The target was a thioredoxin-like fold domain-containing protein from candidate-phyla bacteria, with the sequence: MILKIFISPNCPNCPPAKELGKKLEYEKADKINVEWYDITEVDGMAEGAFYSIQATPSFVLINESGQEIKSWRGETPTPDEIFEKAR

The starting design was a helical minibinder of 80 residues: SRQYRRRLARAVARIIEAAEEYIEEYGGSEDPRIRRLLVEARRLLRELKEARRAGDIRRQVRVVVQAVGVLRDIQEEARQ

Computed backbone of the complex, before any changes:
């Protein structure tokens, strides 16, 4: 799985999102790959537009087939929400 | 798929906007490295608009990736 994390400078709600993403990279690297996108940088502009990101922080969860499973837009999920089995 | 095509169209439109903004912002630069990068940005902008107009999905993907790289290089060079 890939978790795309969209952030920006001067983002009051981004510190908890950064903490979550770093924790996942440290503790769950065997289960999930974290990708970081700054929406003010060109790479983040392209990716953010692709996934219709309009607020930071935002998260998009991608399965092994490259499909979006879940997203959290303008908010930070819990670890349980990220790893909850899809029906 | 129709969703993928809409997502690609949004990404392409955003990068066209960014390219136009960078060309305007840095167009007066005397830095020869930035000037060379702007030549490439203008070429890729034309090609991206042509690919979009033609509905050529694969060409849009290829050219948008190249455009992102050139715009990133302009931004990095301008910070120095």
């Amino acid at each position: 799985m890939i978790l795309k994390i969209f952030i920006s400078p001067n983002c009051p709600n981004c510190p908890p999102a950064k903490e979550l993403g770093k924790k996942l990279e440290y503790e769950k690297a065997d289960k999930i790959n974290v990708e970081w996108y700054d929406i003010t940088e060109v790479d983040g502009m392209a990716e953010g537009a692709f996934y219709s990101i309009q607020a930071t922080p935002s998260f998009v969860l991608i399965n092994e087939s490259g499909q979006e499973i879940k997203s959290w837009r303008g908010e930070t999920p819990t670890p349980d929400e990220i790893f909850e089995k899809a029906r | 798929s129709r969703q993928y095509r809409r997502r690609l169209a949004r990404a392409v439109a955003r990068i066209i906007e960014a390219a136009e903004e960078y060309i305007e912002e840095y167009g007066g630069s005397e830095d020869p490295r930035i000037r060379r990068l702007l030549v490439e940005a203008r070429r890729l902008l034309r090609e991206l608009k042509e690919a979009r107009r033609a509905g050529d999905i694969r060409r849009q993907v290829r050219v948008v990736v190249q455009a992102v790289g050139v715009l990133r290089d302009i931004q990095e060079e301008a910070r120095q």

The site comprised a helical stretch of the target bearing Val42, Asp43, Met45, Ala46, Ala49, Phe50 and Tyr51, together with the loop residues Thr40, Glu41, Ser52 and Glu68. It thus offered a largely nonpolar surface bordered by acidic side chains, which the starting design engaged through its first and third helices. All structures and outcomes described here reflect how a predictive model saw the interface, and none was measured in a laboratory.

What G69K did, in essence, was sharply reduce predicted binding relative to the starting design. The binder's Gly69, in the third helix, had made no consistent contact with the target, yet with lysine there the complex could not be modelled reliably. The contacts did not explain the loss.

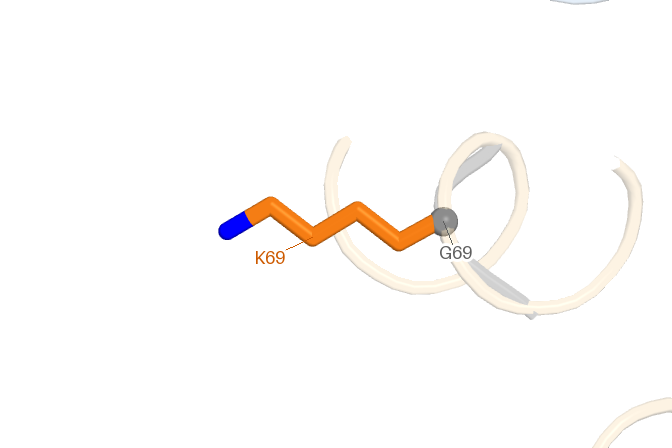
G69K overlaid on the earlier pose, with no target residue near enough to draw; in the close-ups, old side chains are gray, new ones orange and target residues blue. Throughout, dashed lines are the polar contacts of just the one model drawn; the text goes by what most predictions agree on, which may be fewer bonds.

For the variant combining R14M, Y22S and V68L, the predicted strength of binding shrank greatly. In the first helix, Arg14 had rested against the target's Met45 and Ala49, and Tyr22 against Val42, while Val68 in the third helix had met Val42 and Asp43. No dependable binding arrangement remained. Serine may have uncovered Val42, or leucine crowded it, but no single edit could be blamed.

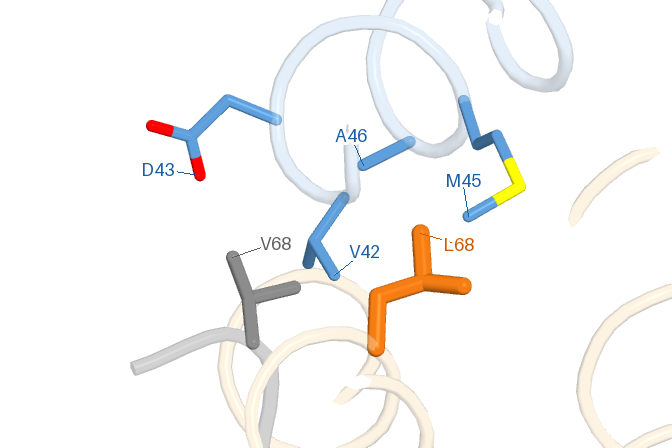
V68L beside the target's Val42, Asp43, Met45 and Ala46.

Against the target, the R14Y variant was predicted to perform far worse than the current lead, still the starting design. The model could no longer place the binder with confidence. A rigid aromatic ring may have fitted poorly over the target's Met45 and Ala49, where the flexible stem of arginine had lain.

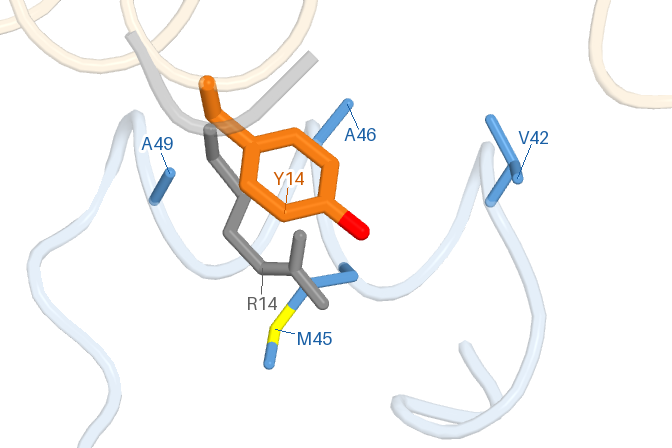
R14Y with the target's Val42, Met45, Ala46 and Ala49.

When R7M was made, the binder was expected to bind much less well. Arg7, in the first helix, had both leaned against the target's Phe50 and Tyr51 and formed a salt bridge with Glu68. Methionine offered a long nonpolar chain but no charge, and the docking became uncertain.

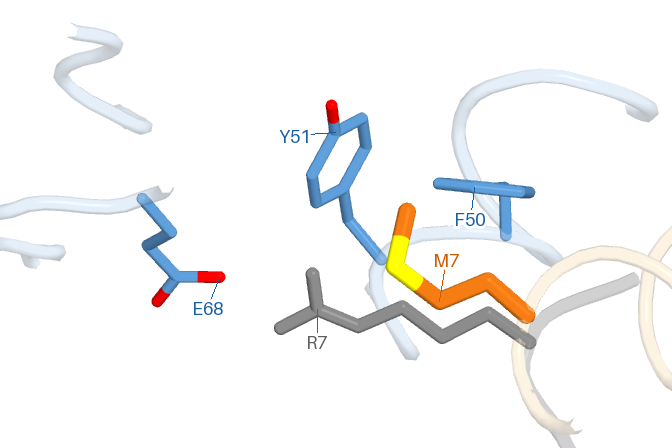
R7M overlaid on the earlier pose, near the target's Phe50, Tyr51 and Glu68.

R7L likewise caused a large fall in predicted binding, with no settled placement. Leucine could in principle have suited the target's aromatic rings, but it could not pair with Glu68. Together with the methionine result, this suggested that hydrophobicity alone was insufficient at position 7.

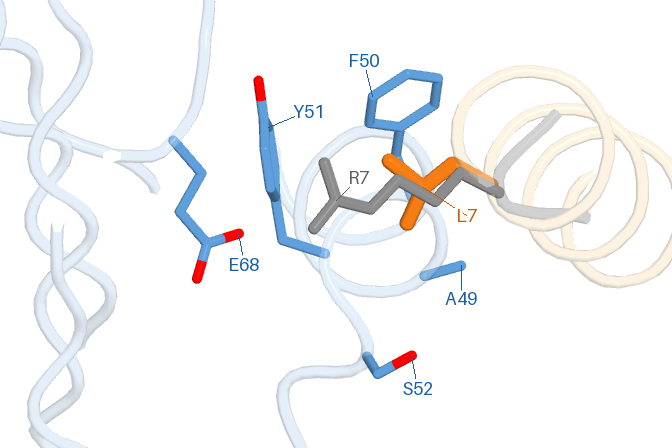
R7L overlaid on the earlier pose, with the target's Ala49, Phe50, Tyr51, Ser52 and Glu68.

For the variant carrying R7Q and L8K, computed binding weakened severely. Neutral glutamine could not preserve the salt bridge to the target's Glu68, and lysine put a charge where the binder's Leu8 had grazed Phe50. Either might have accounted for the absence of a well-defined complex.

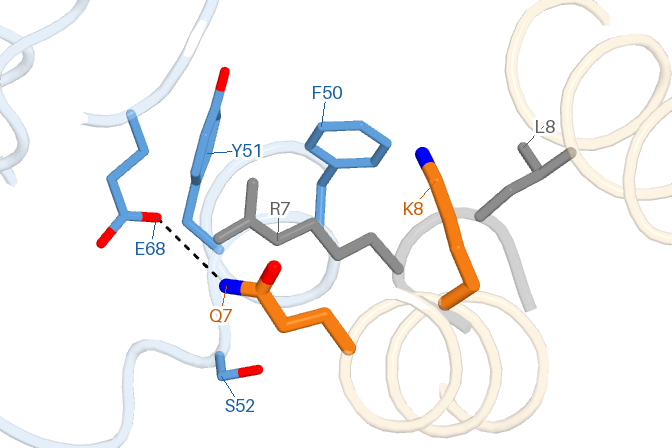
R7Q and L8K near the target's Phe50, Tyr51, Ser52 and Glu68.

The I15F variant was predicted to perform far below the current lead. Ile15, in the first helix, had sat against the target's Ala46, and phenylalanine left the binding mode unresolved. Because an alanine lets a partner approach the backbone closely, there may have been too little room for the ring.

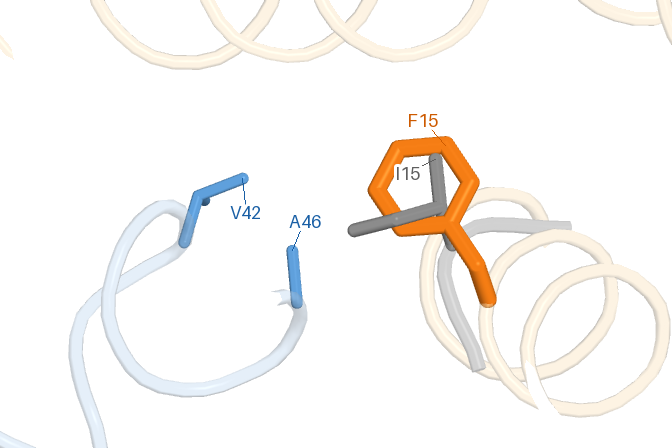
I15F overlaid on the earlier pose, beside the target's Val42 and Ala46.

With R14V, the binder was expected to bind better, and this variant became the current lead. Valine touched the same target residues as arginine had, Met45 and Ala49. A compact aliphatic group probably matched this nonpolar patch better than a long charged chain or the tyrosine ring tried earlier.

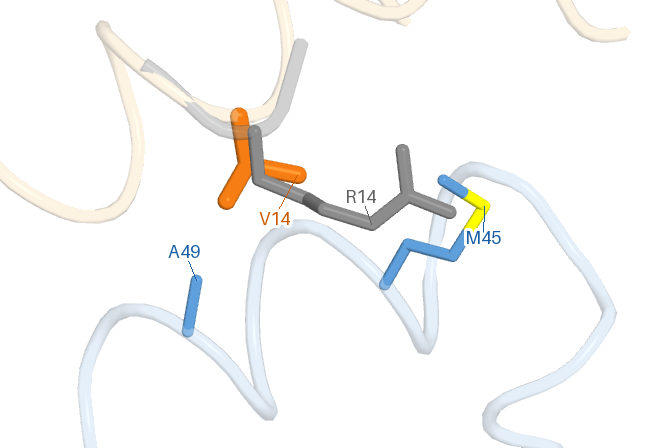
R14V against the target's Met45 and Ala49.

What R72K did, on that background, was boost predicted binding, and it too was carried forward. Arg72, in the third helix, had formed a salt bridge with the target's Asp43. Lysine kept the bridge and also settled against the aspartate, suggesting that the slimmer side chain supplied the same charge with a closer fit.

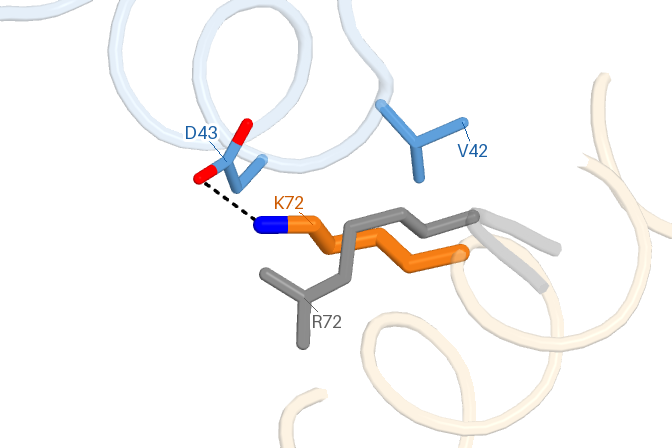
R72K with the target's Val42 and Asp43.

For the variant with V65R and D73A, the predicted strength of binding grew, and both edits entered the current lead. Neither of these third-helix positions touched the target consistently before or after, so contacts offered no explanation. A more positive charge facing an acidic site, or alanine's preference for helices, might have helped indirectly.

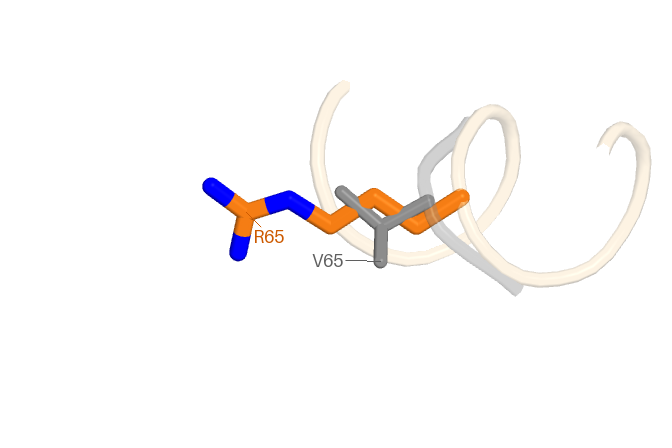
V65R, with no target residue close enough to be drawn.

Against the target, the I15N variant fared far worse than the current lead in the prediction. Asparagine replaced the hydrophobic contact with the target's Ala46 by a polar amide, and no trustworthy complex emerged. With phenylalanine also disfavored, position 15 appeared sensitive to both shape and polarity.

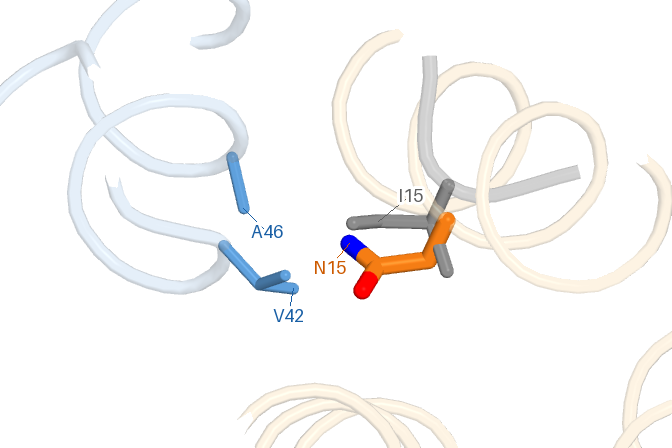
I15N near the target's Val42 and Ala46.

When L71I was made, the binder was expected to bind much more weakly. Isoleucine still met the target's Val42 from the third helix, as leucine had, and the binder's Lys72 even gained contact with that valine. The contacts therefore did not account for the drop, although branching nearer the backbone may have disturbed the helix or its fit.

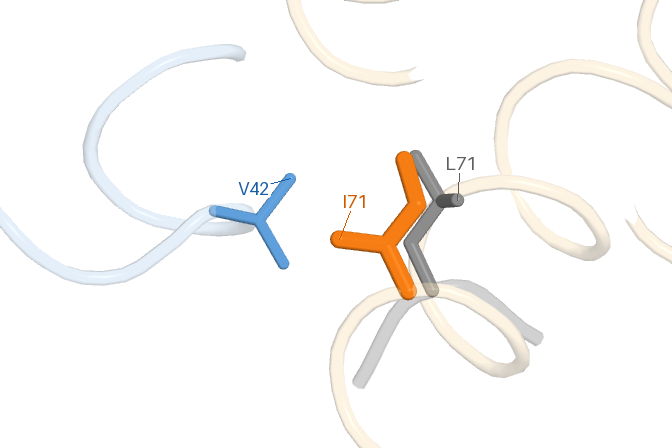
L71I against the target's Val42.

Together, Y4K and R10M greatly reduced predicted binding. In the first helix, Tyr4 had lain against the target's Phe50, whereas lysine only brushed it. Arg10 had by then been hydrogen bonded to Ser52 and to the backbone of Ala49 and Phe50, and had also rested on Ala49. Methionine could not donate these bonds and merely skimmed Ala49 and Ser52. Both losses were plausible causes, but they were not tested separately.

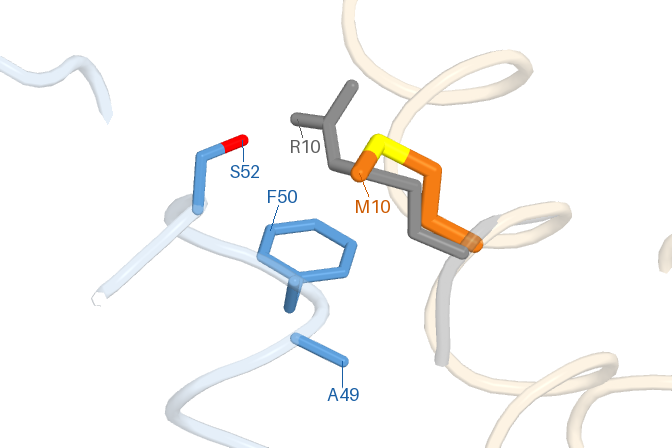
R10M with the target's Ala49, Phe50 and Ser52.

For the variant combining V14L, A18L and V64L, computed binding strengthened, making it the current lead. Leu14 maintained the contacts with the target's Met45 and Ala49. Further along the first helix, Ala18 had scarcely reached Met45, whereas Leu18 pressed against Val42. Position 64, in the third helix, remained without a steady target contact.

Other binder residues also changed their contacts: Lys72 met the target's Val42, Gln75 gained hydrogen bonds to the backbone of Thr40 and Val42, and Arg10 ceased resting on Ala49 while keeping its hydrogen bonds. Fuller enclosure of Val42 was a reasonable explanation for the gain, although the credit belonged to the three edits jointly.

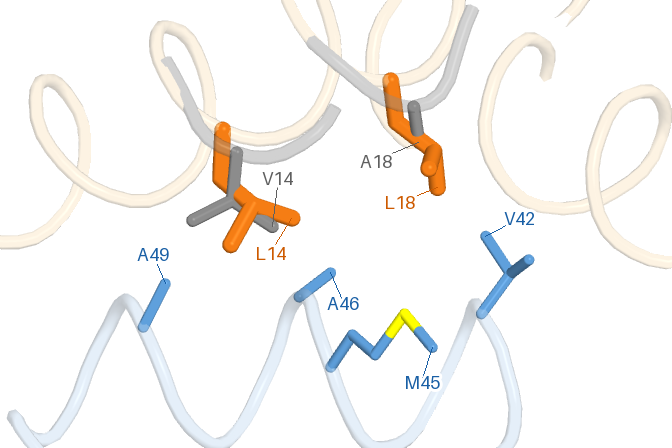
V14L and A18L with the target's Val42, Met45, Ala46 and Ala49.

The L8I variant was predicted to perform on par with the current lead and was not carried forward. Isoleucine made fuller contact with the target's Phe50 than the glancing one of leucine. It may have added little because the binder's Tyr4, Arg7 and Ala11 already surrounded that ring.

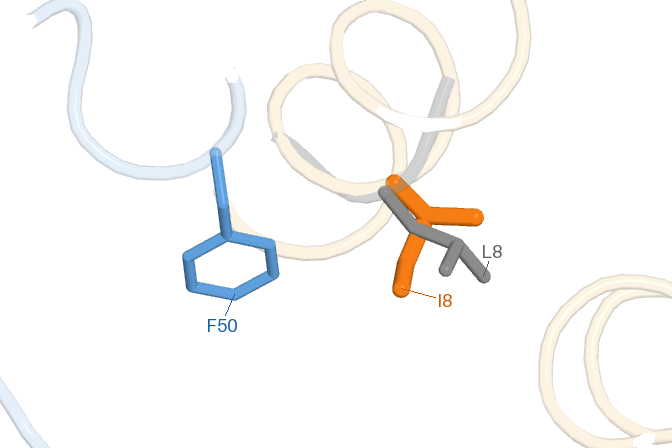
L8I beside the target's Phe50.

With L8R, the binder was expected to bind far worse, and its position on the target became indeterminate. Although Leu8 had only a marginal contact with the target's Phe50, a long charged side chain may have disrupted this nonpolar region or the binder's own packing. That reading agreed with both the tolerated isoleucine and the earlier variant containing L8K.

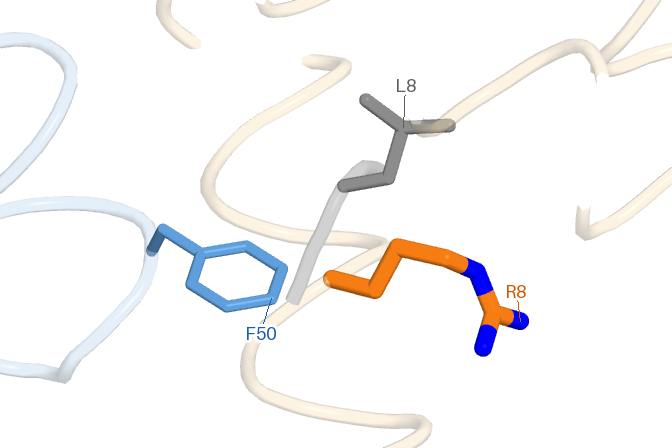
L8R beside the target's Phe50.

The effect of K72F with Q75E was a steep decline in predicted binding, with no credible docking. The binder's Lys72 had touched the target's Val42 and paired with Asp43, a salt bridge that phenylalanine could not form. Gln75 had also touched Val42 and hydrogen bonded to the backbone of Thr40 and Val42. Glutamate lacked its amide donor and brought negative charge near Glu41 and Asp43, so either edit could have been responsible.

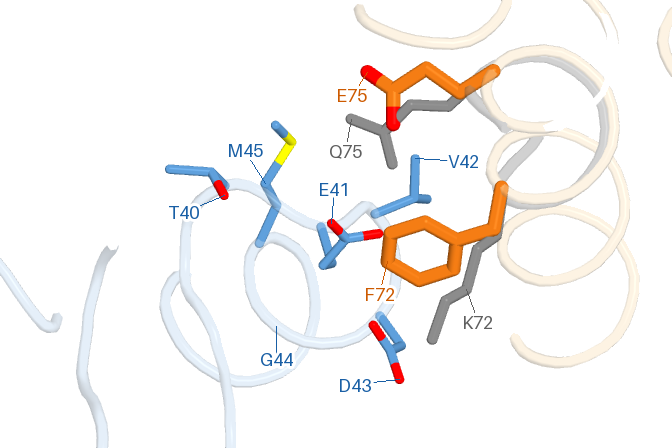
K72F and Q75E overlaid on the earlier pose, with the target's Thr40, Glu41, Val42, Asp43, Gly44 and Met45.

The best design overall was the variant that introduced V14L, A18L and V64L, with the sequence: SRQYRRRLARAVALIIELAEEYIEEYGGSEDPRIRRLLVEARRLLRELKEARRAGDIRRQVRVLRQAVGVLKAIQEEARQ

It differed from the starting design by R14L, A18L, V64L, V65R, R72K and D73A. Its interface was modelled with confidence, and its predicted binding was far better than at the start.

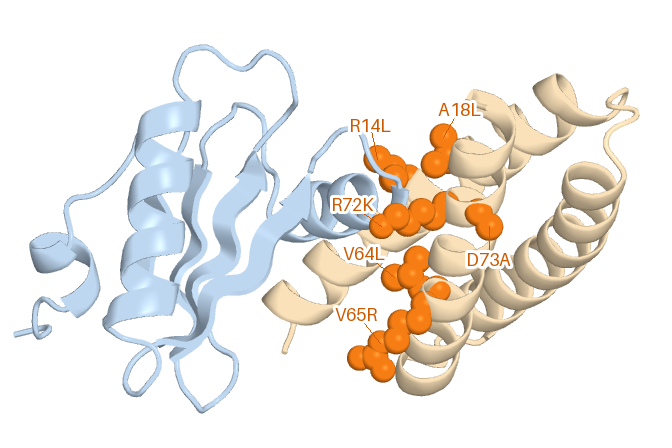
The whole final complex, with the target in pale blue, the binder in pale orange and side chains that differ from the start as orange spheres.

Taken together, the predictions favored a binder that covered the target's nonpolar helix with well-fitting hydrophobic side chains. These were valine or leucine at position 14 over Met45 and Ala49, isoleucine at 15 over Ala46, and Leu18, Tyr22, Val68 and Leu71 around Val42. The target's Phe50 was covered by Tyr4, Arg7 and Ala11, with either leucine or isoleucine acceptable at position 8.

At the margins, the favored design offered positive charges and hydrogen bond donors: Arg7 for the target's Glu68, Lys72 for Asp43, Arg79 for Glu41, Arg10 for Ser52 and the adjoining backbone, and Gln75 for the backbone of Thr40 and Val42. The binder's Glu76 remained close to the like-charged Glu41, a possible repulsion that was never tested. The predictions argued against uncharged replacements for Arg7, aromatic rings at 14 or 15, asparagine at 15, positive charge at 8, lysine at 69 and even isoleucine at 71. Removing the donors at 10, 72 or 75 was also disfavored, although that evidence came only from combined edits.